Interviewer: What is the target, and where does the binder sit?

Designer: It is a hemerythrin-like domain-containing protein from Gammaproteobacteria. The binder, an antibody Fv, is modelled against a largely helical surface rich in glutamates. Every structure and outcome here comes from computer prediction, with nothing measured in a lab.

Interviewer: The target sequence is: MMLLINPDDPRYRLDVKSMDETHLEFIELVNKLGSAHRDEFRILFEDLVEHTKAHFNAENELMHESGFPAIREHMGEHERILGDLNRMEMRVSLGNTLIPRAYVKDSLPGWLELHAQTMDSALTAHLKSRIQHTIQIDT

The starting antibody is: VH: QVQLVQSGAEVKKPGASVKVSCKASGYTFTDFPIHWVRQAPGQGLEWMGRIYGKDGDTKYAPRLQDRVTMTRDTSTSTVYMELSSLRSEDTAVYYCARLFLLPDSYWGQGTTVTVSS VL: DVVMTQSPLSLPVTLGQPASISCKSSQSRFKSSLSAFLNWFQQRPGQSPRRLIYEGSDRDSGVPDRFSGSGSGTDFTLKISRVEAEDVGVYYCMQSFRFPFTFGQGTRLEIK

Computed backbone of the complex, before any changes:
Amino acid sequence: MMLLINPDDPRYRLDVKSMDETHLEFIELVNKLGSAHRDEFRILFEDLVEHTKAHFNAENELMHESGFPAIREHMGEHERILGDLNRMEMRVSLGNTLIPRAYVKDSLPGWLELHAQTMDSALTAHLKSRIQHTIQIDT
Amino acid sequence: QVQLVQSGAEVKKPGASVKVSCKASGYTFTDFPIHWVRQAPGQGLEWMGRIYGKDGDTKYAPRLQDRVTMTRDTSTSTVYMELSSLRSEDTAVYYCARLFLLPDSYWGQGTTVTVSS
Amino acid sequence: DVVMTQSPLSLPVTLGQPASISCKSSQSRFKSSLSAFLNWFQQRPGQSPRRLIYEGSDRDSGVPDRFSGSGSGTDFTLKISRVEAEDVGVYYCMQSFRFPFTFGQGTRLEIK
């Protein structure tokens, strides 16, 4: 019944539509997984893995499209988390949800909080600067 | 001003390769990717892939992955798209483009590639 | 691959009248992310395409305010409030959320 991540926490609002929407969807999936029953958990975990792959791919493209200087470090963190998620998905596919449930409850919320306020915040600040600079040049 | 200028039209036989160039100007070439999009006669648009100017990182559409190669030359601010093992269905206009985050998209003029025996 | 399906494919319109183009994605049950990754392009006869709308509803520079984009989930719409002669061409939606990026089939707008 308790939320693992508060979707209304302003620390997750970075004011870039694509990033804010995908962060909110990640939060919603994590919260659903926190209270999911056996069969529901497997389906929702597959959804989380697929959503996270797509989310990180979209962020990686934003970094490329904007010329983000710290792209290697940011992509490296994405790869690390996807590795963890893939290992958990393998366990879920074999019917083992104990460790995946602990991962969802005990690891993902803290990771999102730190990642959003550090790496994603740097990316969104860079994106906003590029948009303002380009508009000024065109006028 | 941002400009993307492509190489001229090509006529090729099936089984050959074609290499289309796209020279960029008016911005810092290494900061942004160039995308390739093609359009067969009377057909819609197909995204082929993109290449990042700084490090040459590429993403290709899976349908073309085995036949397409994108490269760049930072000293001339030019990207290249090479398509091998050409077939008649590869007949199309090939565009290079900058697609994202700026106040407008920027497209090359297009390069017509005709594959006929 | 995400399939983008446009309707109608052919849209004859009287000058000065509104036009509406639908775009639907094949994206599954967790779909709200596409609204921020939906783009609209215009291709006038004999010209390269140009982007009209990005992030679902934001107009590119120099795009007239008679063009507006809306939608969420899997259903998106491009509207032209009053069609002008220079609006003749083909309109494409495109998603940029999942590789490969994919376009709709196109909607040909013609003046009656």

Numbering is sequential along each chain, with HC and LC marking the antibody's heavy and light chains. Each design is compared with the parent, the best so far.

Take HC Asp31 to Leu in CDR-H1, where the aspartate grazes target His64 and Gly67. Is predicted binding better or worse?

Designer: Neither; it looks about equal, so the parent stays. Leucine rests against target Gly67, probably too small a contact to matter.

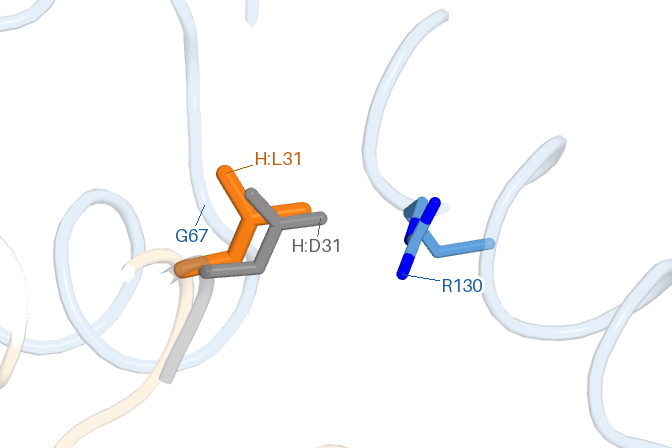
HC Asp31 to Leu near target Gly67 and Arg130, with the old side chain gray, the new one orange and target residues blue. The close-ups each come from a single predicted structure, whose polar contacts are dashed; the discussion ignores those that don't recur across predictions.

Interviewer: HC Tyr106 in CDR-H3 just brushes target Asp138. Does changing it to Lys impair binding?

Designer: No, predicted binding is intact, though the substitution isn't kept. Despite its complementary charge, lysine finds no lasting partner.

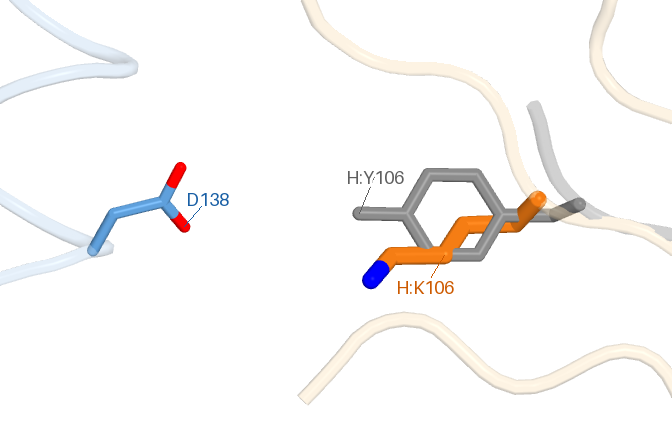
HC Tyr106 to Lys, with target Asp138.

Interviewer: Now pair HC Asp31 to Phe with LC Phe30 to Tyr. The aspartate skims target His64 and Gly67, while the CDR-L1 phenylalanine lies against target Glu25 and His51. Where does this design land?

Designer: Below the parent in the predictions. No reliable bound arrangement emerges, so contacts can't explain the drop, and neither substitution can be blamed alone.

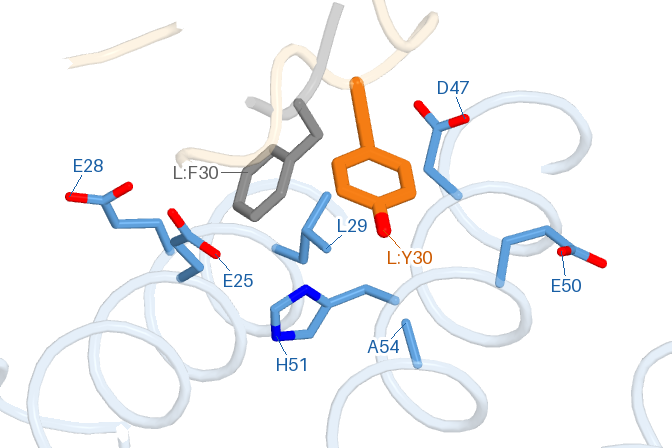
LC Phe30 to Tyr, with target residues including Glu25, Asp47 and His51.

Interviewer: HC Tyr52 in CDR-H2 leans on target His64. What consequence does changing it to Gln have?

Designer: Essentially none for computed binding, and tyrosine stays. Glutamine reaches the same histidine, suggesting that this contact needs no aromatic ring.

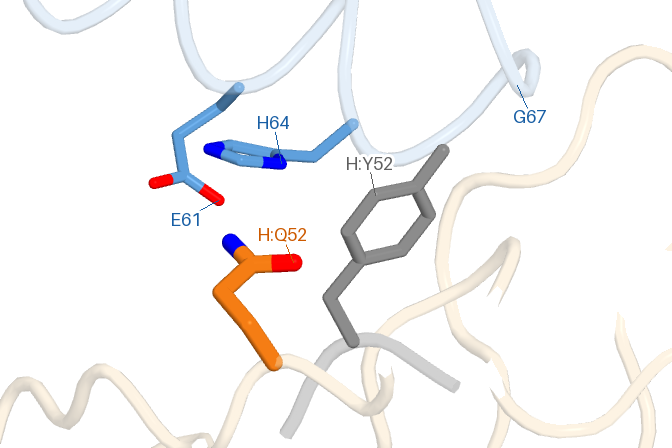
HC Tyr52 to Gln, with target Glu61, His64 and Gly67.

Interviewer: LC Ser32 in CDR-L1 hydrogen-bonds to target Glu25 through both backbone and side chain. Is Ser32 to Arg an improvement or a liability?

Designer: A large predicted improvement, and this becomes the parent. Arginine keeps the backbone bond, lies along target Glu21, Leu24 and Glu25, and forms salt bridges with Glu21 and Glu28. Its long, positively charged side chain probably suits this acidic helix by reaching carboxylates that serine cannot. Nearby, LC Arg29 gains a salt bridge to target Glu50, although LC Ser35 loses its bond to target Glu21.

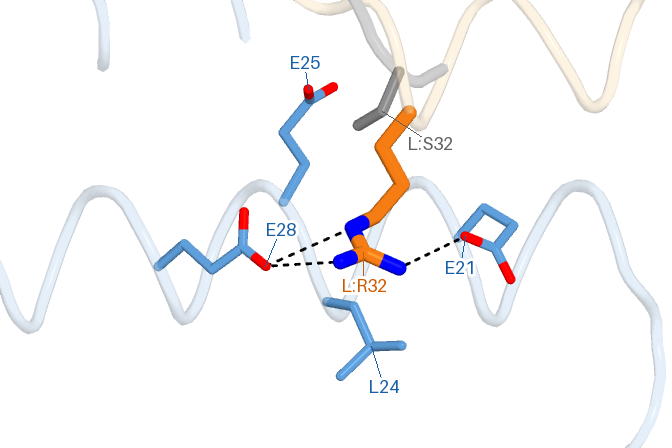
LC Ser32 to Arg, with target Glu21, Leu24, Glu25 and Glu28.

Interviewer: Return to HC Tyr52, against target His64. Tighter or looser after Tyr52 to Ile?

Designer: Neither, really, as modelled, so the parent stands. Isoleucine also meets the histidine, which seems to accept varied neighbours.

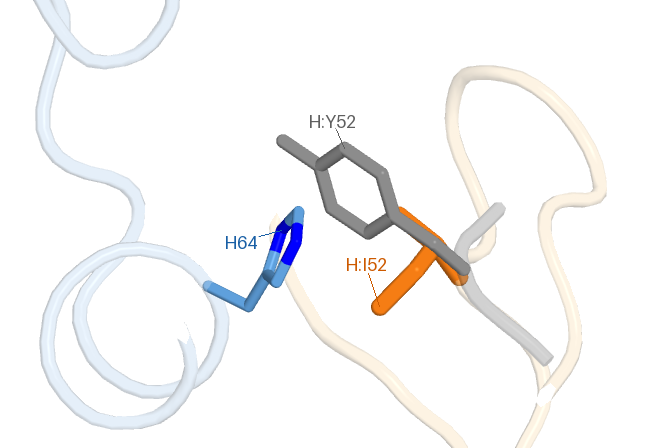
HC Tyr52 to Ile, with target His64.

Interviewer: HC Leu99 in CDR-H3 has no consistent contact with the target. Does Leu99 to Asn leave binding better or worse?

Designer: Better, by prediction, and it is carried forward. Asparagine sits against target Glu65, and the backbones of HC Phe100 and Leu101 gain hydrogen bonds to that glutamate, while HC His35 loses one. The smaller, polar residue may help the loop settle around the carboxylate.

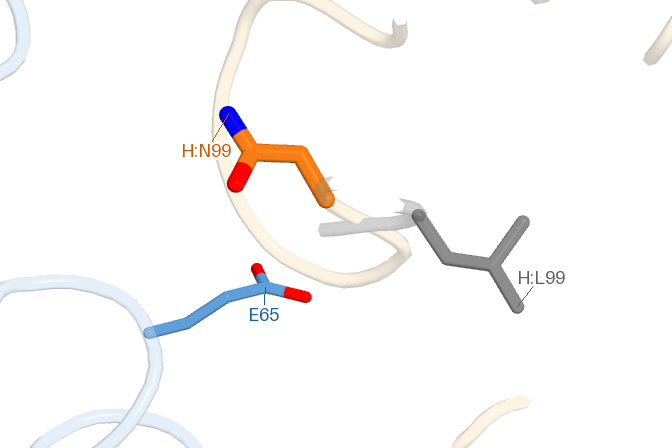
HC Leu99 to Asn, with target Glu65.

Interviewer: LC Phe97 in CDR-L3 covers target Ala54 and Ala58. Does Phe97 to Arg impair binding?

Designer: Yes, predicted binding suffers, so phenylalanine stays. Arginine makes a salt bridge to target Glu25 and a hydrogen bond to His51, but leaves the alanines. LC Arg29 also trades its bridges to target Asp47 and Glu50 for one to Glu46. The new polar contacts apparently don't repay the lost nonpolar packing and the rearrangement.

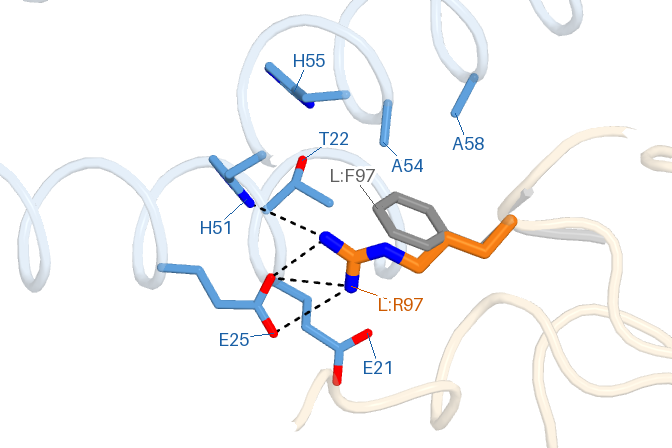
LC Phe97 to Arg, with target residues including Glu25, His51, Ala54 and Ala58.

Interviewer: HC Leu102 in CDR-H3 nestles among target Leu62, Glu65, Ser66 and Leu127, with a backbone bond to Glu65. Where does Leu102 to Val land?

Designer: On par in the predictions, and it isn't adopted. Valine keeps only the Glu65 contacts, but HC Phe32 gains packing against target Ser66 and Gly67, and HC His35 regains its bond, which may compensate.

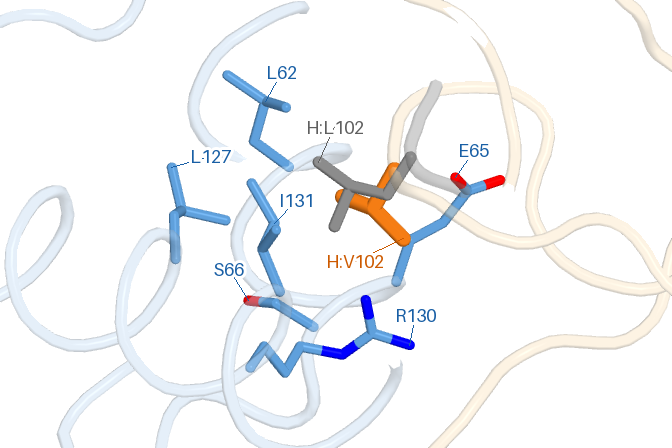
HC Leu102 to Val, with target residues including Leu62, Glu65, Ser66 and Leu127.

Interviewer: Consider HC Asn99 to Met with LC Arg98 to Tyr. The asparagine touches target Glu65, and the arginine, in CDR-L3, forms a salt bridge with target Glu50. What happens to binding?

Designer: It is expected to stay about the same, so neither is kept. Methionine only grazes target Glu65 and Arg130, and tyrosine has no stable contact. New hydrogen bonds, from HC His35 to target Glu65 and HC Lys59 to target Asn57, may offset the losses. Asparagine doesn't appear indispensable.

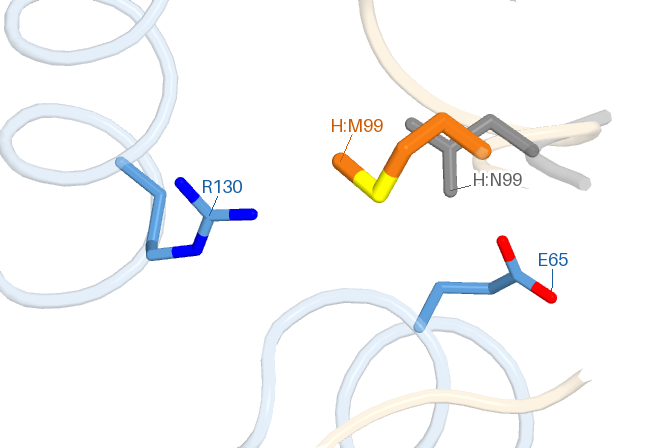
HC Asn99 to Met, with target Glu65 and Arg130.

Interviewer: And HC Tyr52 to Val with LC Arg98 to Phe, replacing partners of target His64 and Glu50 respectively? Improvement or liability?

Designer: Predicted binding improves, and both enter the parent. Valine still meets target His64, while phenylalanine hardly reaches target Ala54. HC Lys59 gains a hydrogen bond to target Asn57 and a salt bridge to Glu61, and HC His35 bonds to target Glu65 again. The benefit may therefore be indirect, and can't be assigned to either substitution alone.

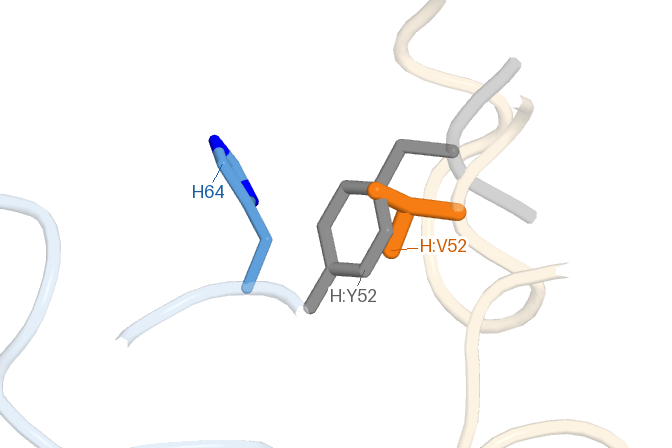
HC Tyr52 to Val, with target His64.

Interviewer: LC Ser33 in CDR-L1 touches target Thr22 and hydrogen-bonds to Glu25 and His51. Tighter or looser after Ser33 to Met?

Designer: Much looser, as computed, so serine stays. Methionine presses against target Thr22, Glu25, His51 and His55 but makes none of serine's hydrogen bonds, and LC Lys31 loses its backbone bond to target Glu25. This spot seems to need a small polar group.

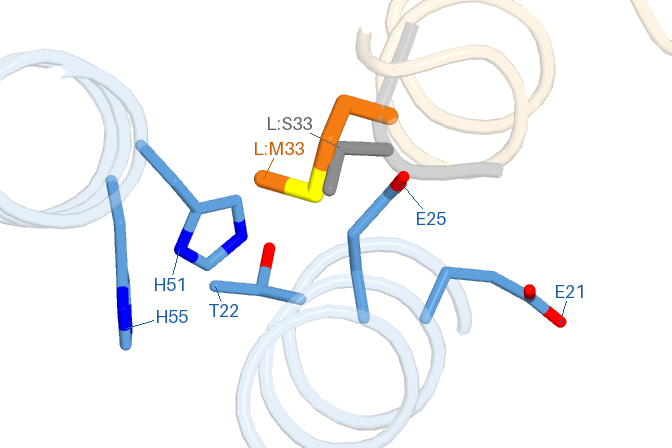
LC Ser33 to Met, with target residues including Thr22, Glu25, His51 and His55.

Interviewer: LC Gln27, also in CDR-L1, makes no persistent target contact. Is Gln27 to Ser better or worse?

Designer: Neither; modelled binding is about equal, and the parent remains. Serine doesn't engage the target either, which probably explains it.

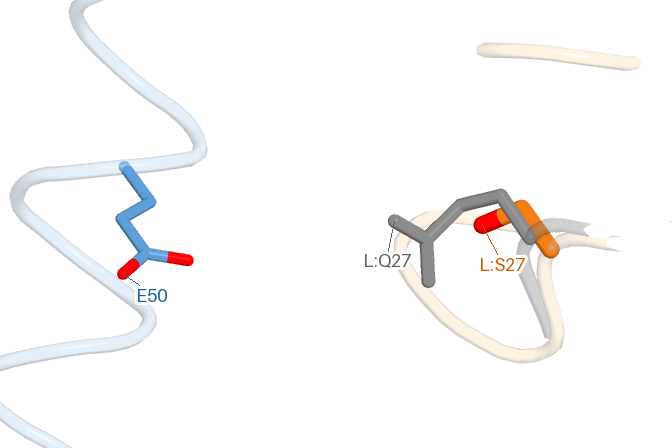
LC Gln27 to Ser, with target Glu50.

Interviewer: HC Phe32 in CDR-H1 rests on target Arg130, and HC Lys59 in CDR-H2 bonds to target Asn57 and Glu61. Does combining Phe32 to Gln with Lys59 to Tyr impair binding?

Designer: No, predicted binding holds level, and the parent is retained. Tyrosine loses the lysine's contacts, while glutamine hydrogen-bonds to the backbone of target Glu65. CDR-H3 also adds packing against target Leu62 and Ile131, so gains and losses plausibly cancel.

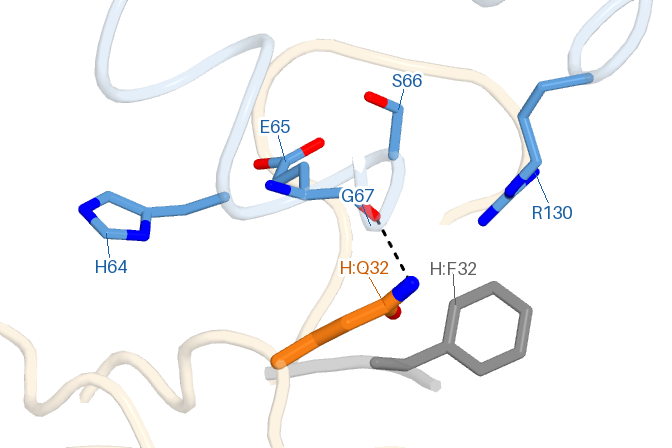
HC Phe32 to Gln, with target residues including Glu65 and Arg130.

Interviewer: In this parent, HC Tyr106 hydrogen-bonds to target Asp138, and LC Phe30 lies across target Asp47, Glu50 and His51. Where does HC Tyr106 to Val with LC Phe30 to Met land?

Designer: Far below the parent, by prediction. Valine has no regular contact, methionine touches only target Asp47, and LC Arg29 loses its bridge to target Glu50. Both designs that replace LC Phe30 fare worse, hinting that it matters, but each carries a second substitution.

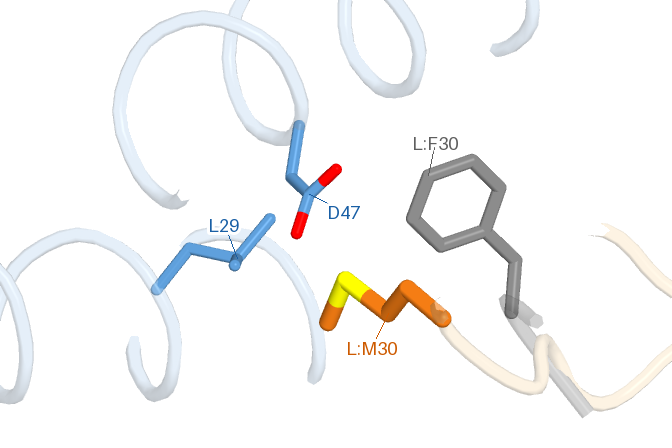
LC Phe30 to Met, with the old binder laid onto the new pose beside target Leu29 and Asp47.

Interviewer: Which design is best overall?

Designer: The one combining LC Ser32 to Arg, HC Leu99 to Asn, HC Tyr52 to Val and LC Arg98 to Phe. It is predicted to bind far better than the start, with a confidently modelled interface.

Its sequence is: VH: QVQLVQSGAEVKKPGASVKVSCKASGYTFTDFPIHWVRQAPGQGLEWMGRIVGKDGDTKYAPRLQDRVTMTRDTSTSTVYMELSSLRSEDTAVYYCARNFLLPDSYWGQGTTVTVSS VL: DVVMTQSPLSLPVTLGQPASISCKSSQSRFKRSLSAFLNWFQQRPGQSPRRLIYEGSDRDSGVPDRFSGSGSGTDFTLKISRVEAEDVGVYYCMQSFFFPFTFGQGTRLEIK

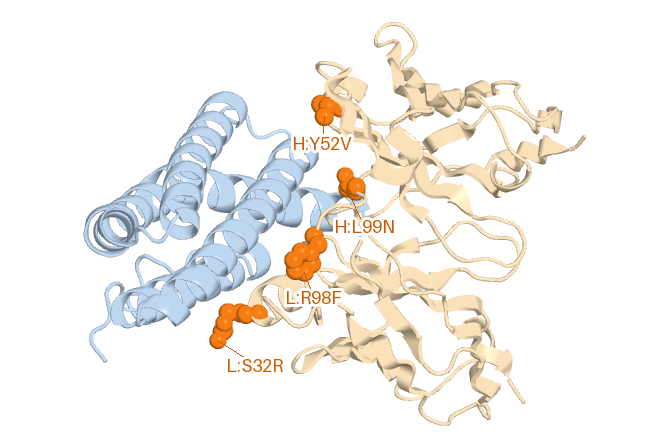
The whole final complex, with the target pale blue, the binder pale orange and side chains that differ from the start as orange spheres.

Interviewer: So what does this target want from a binder?

Designer: The predictions favor a CDR-L1 matched to the acidic surface: a long cation at LC position 32 for target Glu21 and Glu28, a small hydrogen-bonding residue at LC 33 for target Glu25 and His51, and LC Arg29 facing target Asp47 and Glu50. They favor phenylalanine at LC 97, over the patch around target Ala54, and possibly at LC 30.

On the heavy chain, they favor CDR-H3 backbone bonds to target Glu65, as seen with asparagine at HC 99. HC 52 tolerates varied side chains against target His64, with the gain for valine seen only alongside LC Phe98. Avoid nonpolar bulk at LC 33, and avoid trading the packing at LC 97 for charge, even on a surface this acidic.